# Editing a nanobody against a bacterial DUF721 protein

The target is a bacterial DUF721 domain-containing protein.

Target sequence: MQNTFQKQTDLNPVMEELAHSALGKIIQKARWLMTINRALQNILPAAFAPYCHVMNVDQSILIVGVSNAAIATRIKFISADLIRELHKQTEFVRIQTIHCKVCAKSVRY

Starting nanobody, numbered sequentially along the chain: EVQLVESGGRLVRTGGSLRLSCAASGDTGRIFLMGWFRQAPGKEREVVAEITSSDGRTWHADFVKGRFTISRDNAKNTVYLQMNSLKPEDTAVYYCAAEAITTSGRSERHWGQGTQVTVSS

Modelled complex:
């Protein structure tokens, strides 16, 4: 019924190493972005949280998708406090700034 | 636990001035944002002004710009709303609000009981 062992035998050594290395880095970043998003969602005022989500981190810049410009203005207004709260967790100390991008459907992910 | 007590609401004439106060007590070290909201009869509660705890930056809604000013005591856990050039449409219950991070690490909003401001013509 299920083919649970197929993946163990289908990759050659060179392709398996490349897949693990590249895929591993992608998976690590996705996990880290999900962790930041959970942390941000916890500290955002409840009025804003449904309209925001973490899109990416570029060097020290946290990129937050927001549903409209009014939300972006409010996030920028409290961004120093948000960063200070994130910095209480050591994995987030490298985040120095928050940039917002307005996205039509960021509200519901 | 954060507690907010507003004071200063009363009846004033059009064109008059009024200062509201909000004293925060309890576990106030986790407050990062305080502000004033208002609710007129039959309307939804709306944000009037906010002030950040970190650096005291302020934001005012467009309908009160130039007339209302939010501020805080440097010692801190008290915020004020100076209301000038009052109009009948400013009649509402004014609520103090604070955003604080709970012990579980989540943001939670705390409300005061409200203080009535009535502006007569």
């Amino acid at each position: 019924m299920q083919n649970t062992f197929q993946k163990q035998t289908d990759l050659n050594p060179v392709m398996e190493e490349l897949a693990h290395s590249a895929l591993g880095k992608i998976i690590q970043k996705a996990r880290w972005l999900m962790t930041i998003n959970r942390a941000l969602q916890n500290i955002l005022p409840a009025a804003f949280a449904p309209y925001c989500h973490v899109m990416n981190v570029d060097q020290s810049i946290l990129i937050v998708g927001v549903s409209n410009a009014a939300i972006a203005t409010r996030i920028k207004f409290i961004s120093a406090d948000l960063i200070r709260e994130l910095h209480k967790q050591t994995e987030f100390v490298r985040i120095q700034t928050i940039h917002c991008k307005v996205c039509a459907k960021s509200v519901r992910y | 636990e954060v507690q907010l007590v507003e004071s200063g609401g009363r009846l004033v004439r059009t064109g008059g001035s009024l200062r509201l106060s909000c004293a925060a007590s309890g576990d106030t070290g986790r407050i990062f944002l305080m502000g004033w909201f208002r609710q007129a009869p039959g309307k939804e509660r709306e944000v009037v002004a906010e002030i950040t705890s970190s650096d005291g930056r302020t934001w005012h809604a467009d309908f009160v710009k130039g007339r209302f000013t939010i501020s805080r005591d440097n010692a801190k856990n008290t915020v004020y709303l100076q209301m000038n050039s009052l109009k009948p449409e400013d009649t509402a219950v004014y609520y103090c609000a604070a955003e604080a991070i709970t012990t579980s690490g989540r943001s939670e909003r705390h409300w005061g009981q409200g203080t009535q401001v009535t502006v007569s013509s």

All structures and binding effects here are model predictions, and experiments might show something different.

## 1. What does T52I do in CDR2?

Prediction: T52I is expected to reduce affinity sharply. Binder T52 rests against target F77, and with isoleucine there the model finds no reliable binding arrangement. A more hydrophobic side chain might seem to suit an aromatic neighbour, but threonine's smaller size or its hydroxyl may matter more.

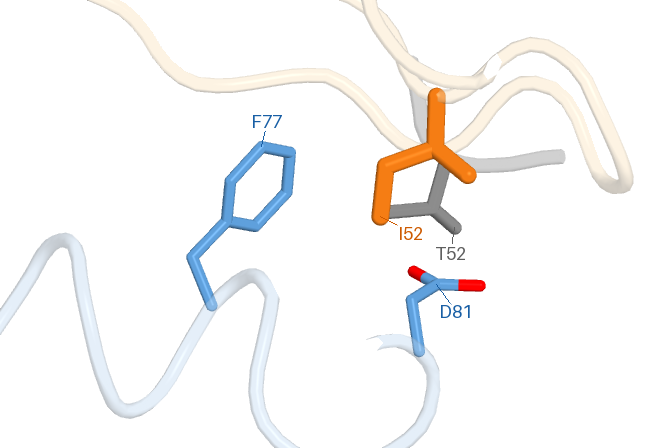
T52I near target F77 and D81, with the old side chain in gray, the new one in orange and target residues in blue. Each close-up shows one of several predicted models, with close polar atoms joined by dashes; the text follows the consensus of the predictions, so the two can differ.

## 2. How does R30N/T58W fare?

Prediction: R30N/T58W is inferior by the score to the parent, the best design so far. In the parent, R30 in CDR1 sits near the similarly charged target K88, and T58 in CDR2 grazes target F77. The variant cannot be placed with confidence, so it is unclear which edit does the harm.

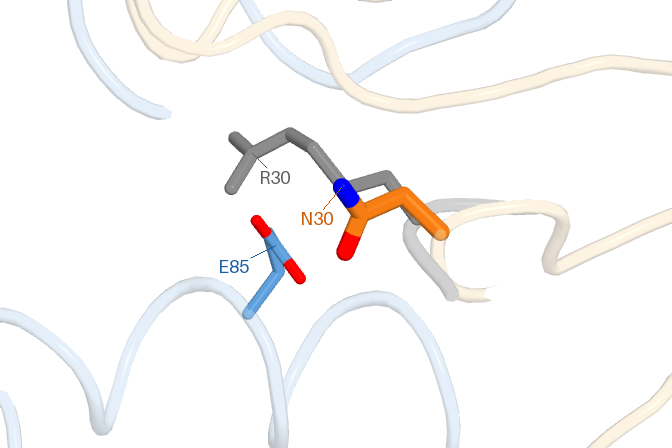
R30N, shown with target E85.

## 3. What happens with I101H in CDR3?

Prediction: With I101H, predicted affinity increases greatly, and this variant becomes the parent. Isoleucine lies against target I43 and E85. Histidine keeps that packing and adds hydrogen bonds to the I43 backbone and to E85, while the backbone of binder S104 gains one to target N42. A ring that can both pack and hydrogen-bond seems to suit this partly polar patch.

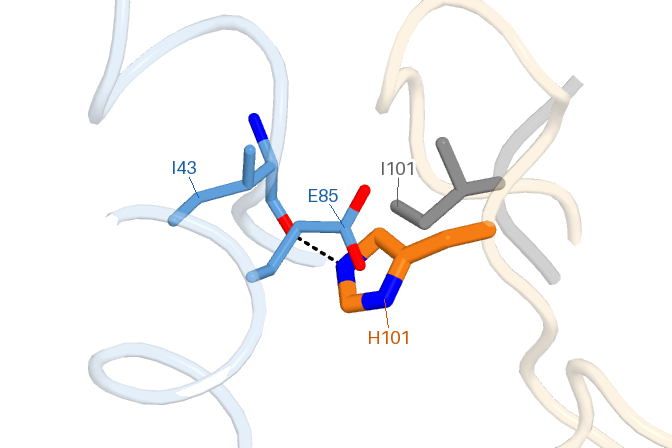
I101H beside target I43 and E85.

## 4. Does G105K change the picture?

Prediction: G105K is predicted to destabilize the complex. Neither glycine nor lysine makes much contact at this CDR3 position, but the interface shifts elsewhere. Binder R30 gains a salt bridge to target E85, and binder S54 adds contacts with target A80 and D81.

The losses may outweigh these gains: binder L33 leaves target I78, and binder R57 and H101 lose their hydrogen bonds to target F77 and E85, respectively.

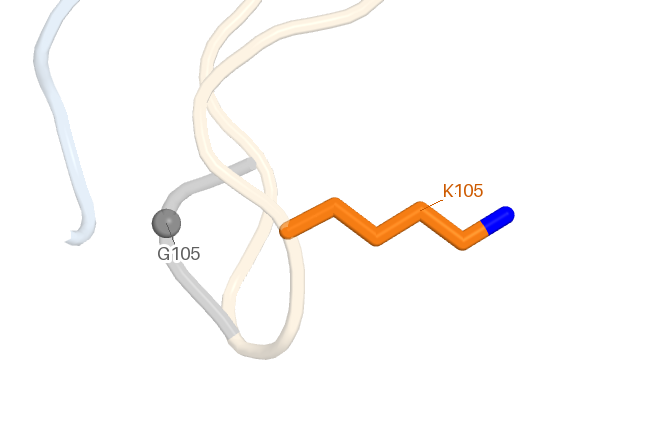
G105K, with the old binder laid onto the new pose and no target residue close enough to draw.

## 5. What comes of S54I/R106Q?

Prediction: Predicted affinity decreases with S54I/R106Q. In CDR2, isoleucine trades serine's hydrogen bond to target D81 for one made through the backbone, and nestles against target A80, D81 and R84. In CDR3, Q106 meets target N42 more fully than arginine does. The added packing does not explain the decline.

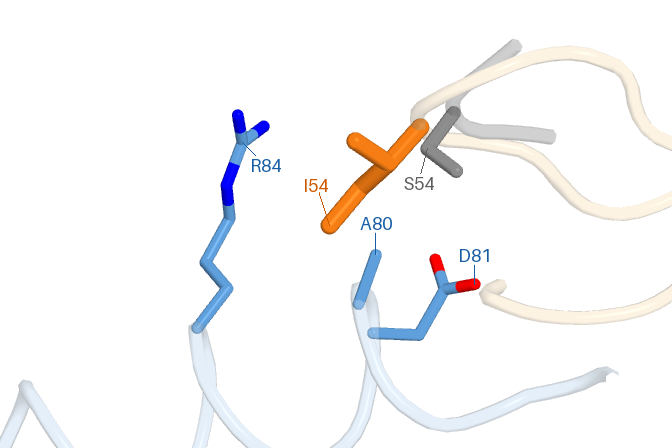
S54I among target A80, D81 and R84.

## 6. How does R57W compare with the parent?

Prediction: R57W is far inferior by the score. R57 in CDR2 lies against target F77 and hydrogen-bonds to its backbone, whereas tryptophan keeps only the packing. Binder H101 also loses its bond to target E85, and binder R109 ends up near the like-charged target R74. Arginine's long, flexible reach to the backbone is probably hard for a rigid ring to replace.

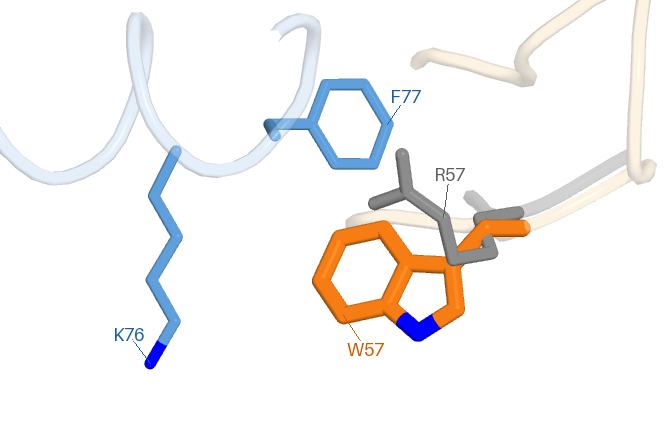
R57W next to target K76 and F77.

## 7. What is the effect of L33F/H101D?

Prediction: L33F/H101D is predicted to destabilize the complex severely. In the parent, L33 in CDR1 touches target F77 and I78, and binder H101 bonds to target I43 and E85. No dependable complex emerges for the variant. Aspartate could repel target E85 and phenylalanine could crowd its site, but the two effects cannot be separated.

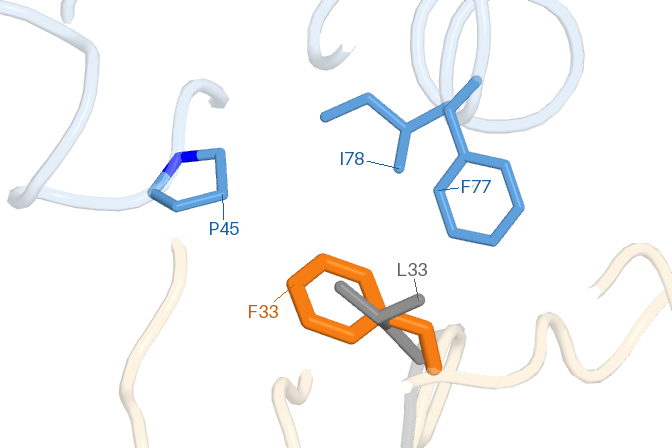
L33F with target P45, F77 and I78, the variant laid onto the parent's pose.

## 8. Where does H101I/R106T lead?

Prediction: H101I/R106T is expected to reduce affinity greatly. Isoleucine still contacts target I43 and E85 but makes neither of histidine's hydrogen bonds, and the bond from binder S104 to target N42 disappears too. Binder T106 settles against N42. Since this mirrors variant 3, losing histidine is the likely cause, though R106T may contribute.

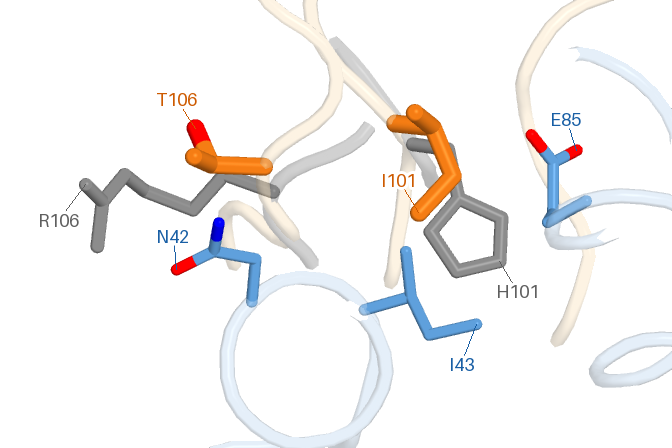
H101I and R106T with target N42, I43 and E85.

## 9. What about S54W/G105Y?

Prediction: For S54W/G105Y, predicted affinity decreases steeply. Binder S54 hydrogen-bonds to target D81, while binder G105 only skims target N42, I43 and E85. With large rings replacing both small residues, the binder's placement becomes uncertain. Crowding at either site is one possible reason.

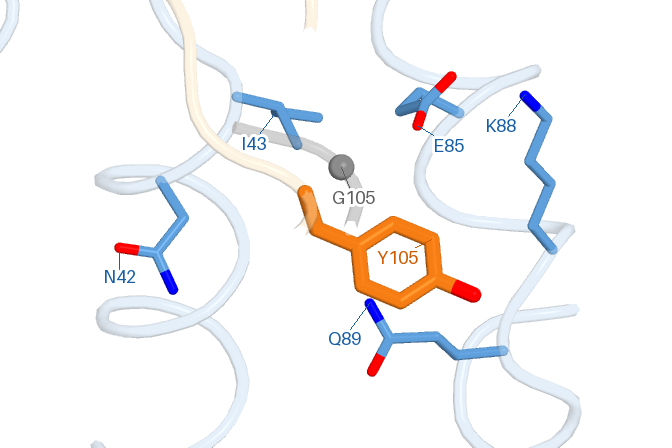
G105Y with target N42, I43, E85, K88 and Q89.

## 10. What does F32N do in CDR1?

Prediction: F32N is predicted to destabilize the complex strongly. Phenylalanine leans on target P45 and D81, and the asparagine variant has no trustworthy bound structure. This single edit suggests that a small polar amide cannot stand in for the ring's broad surface.

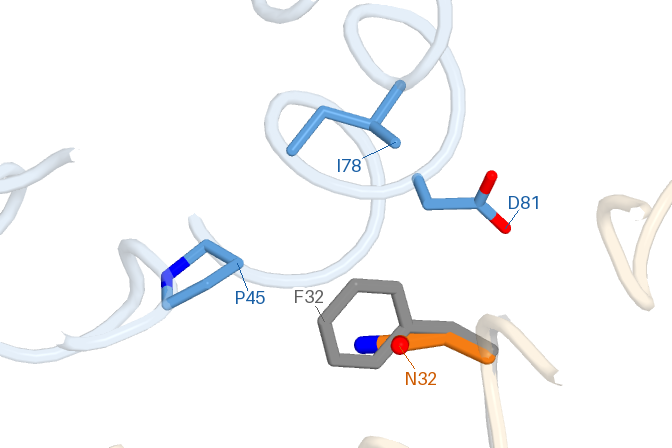
F32N with target P45, I78 and D81, the variant overlaid on the parent's pose.

## 11. How does F32K/E50Y turn out?

Prediction: By the score, F32K/E50Y is far inferior to the parent. It removes both the ring that meets target P45 and the CDR2 glutamate that touches target F77 and forms a salt bridge with target R74. The model cannot settle on a binding mode, and either loss could be responsible.

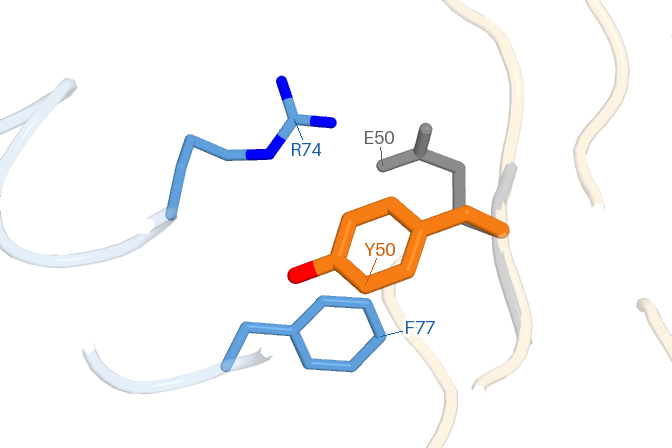
E50Y with target R74 and F77, the variant laid onto the parent's pose.

## 12. What follows from F32E/G105R?

Prediction: F32E/G105R is expected to reduce affinity by a wide margin. Binder F32's packing is given up and the lightly engaged G105 becomes much larger, but the new contacts cannot be reliably modelled. Glutamate may be a poor substitute because it lacks the ring and would bring negative charge near target D81.

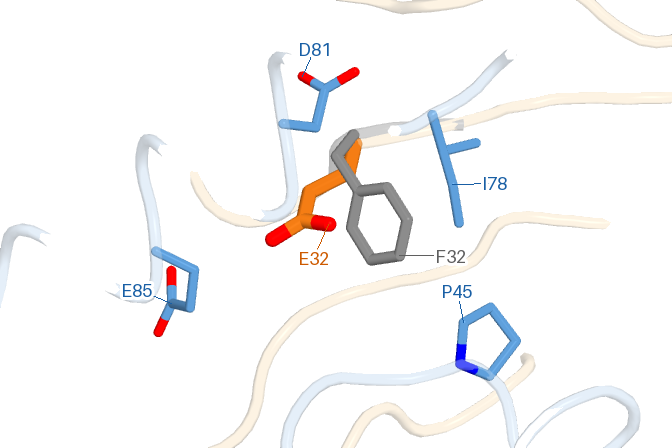
F32E with target P45, I78, D81 and E85, the variant overlaid on the parent's pose.

## 13. How does S54R/H101W fare?

Prediction: S54R/H101W is predicted to stabilize the complex and becomes the parent. Tryptophan keeps the hydrogen bond to the target I43 backbone and extends the packing to target D81, though it lacks histidine's bond to target E85. Binder R54 gives up serine's bond to D81 and lies against target R84 despite their like charges.

Elsewhere, binder R57 gains a salt bridge to target D81 and binder W59 contacts target R74, while binder F32 leaves D81 and binder S104 loses its bond to target N42. Neither edit is tested alone, so the gain belongs to the pair.

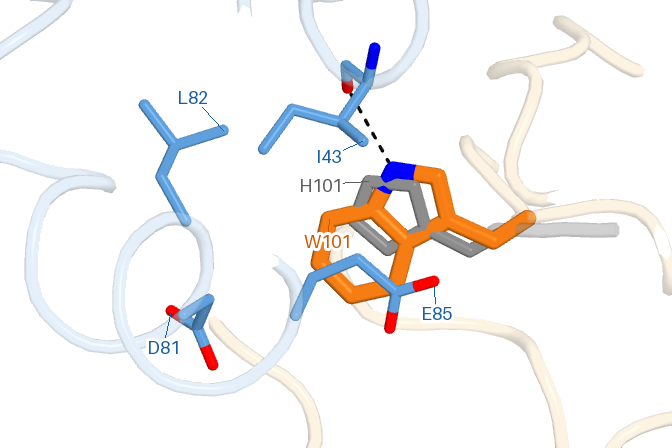
H101W with target I43, D81, L82 and E85.

## 14. What happens with F32Y/G105R?

Prediction: F32Y/G105R is expected to enhance affinity, and both edits pass into the new parent. Where phenylalanine rests on target P45, tyrosine only brushes target I43, L44, P45 and D81. Binder R105 reaches target Q89, binder W101 adds packing with target L82, and binder R106 gains a hydrogen bond to target N42.

G105R also appears in variant 12, which points to F32E as the problem there, although the parents differ.

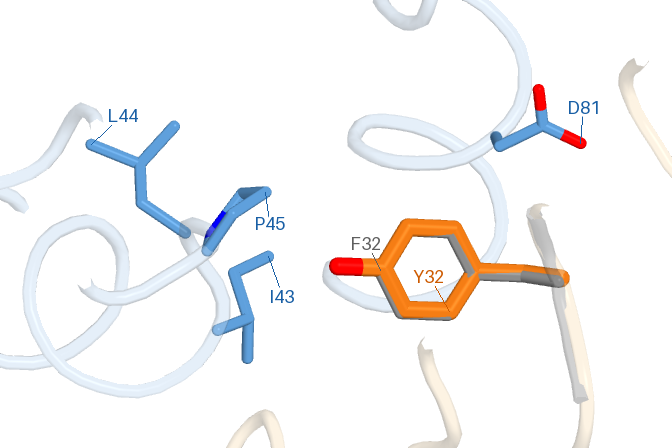
F32Y near target I43, L44, P45 and D81.

## 15. What is the effect of W101I/R106T?

Prediction: Predicted affinity decreases sharply with W101I/R106T. In the parent, W101 bonds to the target I43 backbone and spreads across target I43, D81, L82 and E85, while binder R106 bonds to target N42. The variant yields no convincing complex. Isoleucine's smaller side chain cannot hydrogen-bond, which fits variants 3 and 8, but the shorter threonine may also play a part.

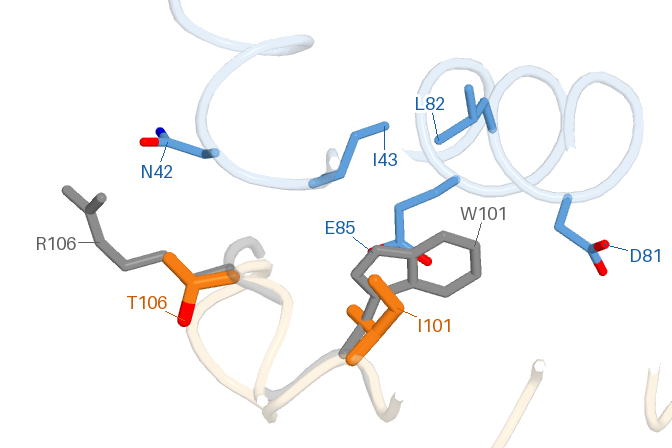
W101I and R106T with target N42, I43, D81, L82 and E85.

## 16. How does E99K/W101Y compare?

Prediction: E99K/W101Y is greatly inferior by the score. In the parent's CDR3, E99 sits against target P45, and W101 holds the target I43 backbone. The variant's position on the target is unresolved. Tyrosine may put its hydrogen-bond donor out of reach, but the charge reversal at binder position 99 could equally be the cause.

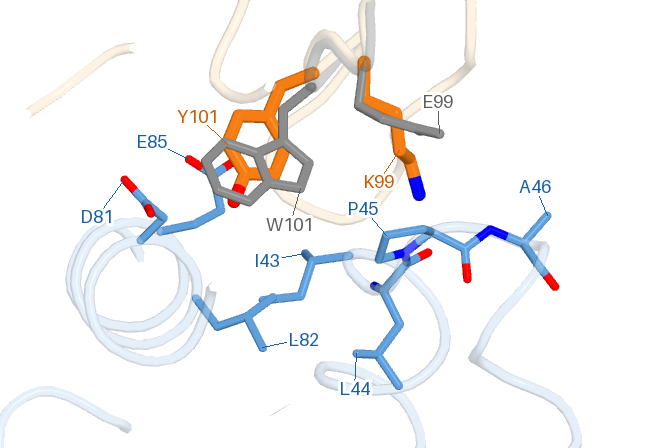
E99K and W101Y near target I43, P45, D81 and E85, the variant laid onto the parent's pose.

## What does this target want from a binder?

The best design is variant 14. It carries F32Y/S54R/I101W/G105R relative to the starting nanobody and is far superior to it by the score.

Final sequence: EVQLVESGGRLVRTGGSLRLSCAASGDTGRIYLMGWFRQAPGKEREVVAEITSRDGRTWHADFVKGRFTISRDNAKNTVYLQMNSLKPEDTAVYYCAAEAWTTSRRSERHWGQGTQVTVSS

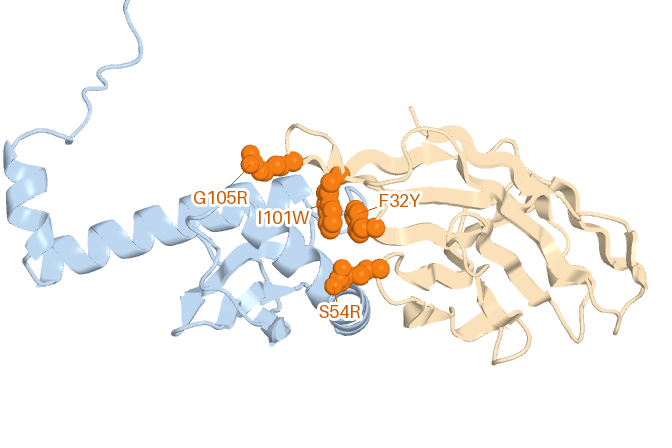
The final complex, with the target in pale blue, the binder in pale orange and side chains that differ from the start as orange spheres.

Most clearly, the predictions favor a ring with an NH donor at binder position 101. Histidine and tryptophan both hydrogen-bond to the target I43 backbone while packing against target I43 and E85. In the best design, binder R105 also touches target Q89, and binder R106 and the S107 backbone bond to target N42.

Around target F77, the predictions favor keeping the binder's compact T52 and its R57, which bonds to the F77 backbone and pairs with target D81. Binder L33 and W59 supply hydrophobic packing here, and binder E50 pairs with target R74, though none of these three is tested alone. Binder position 32 appears to need an aromatic side chain, either phenylalanine or tyrosine.

The edits to avoid are T52I, R57W, G105K, a return to isoleucine at 101, and a small polar or charged residue at 32. Paired bulky rings at binder positions 54 and 105 are also disfavored, as are the combinations that remove binder E50 or E99.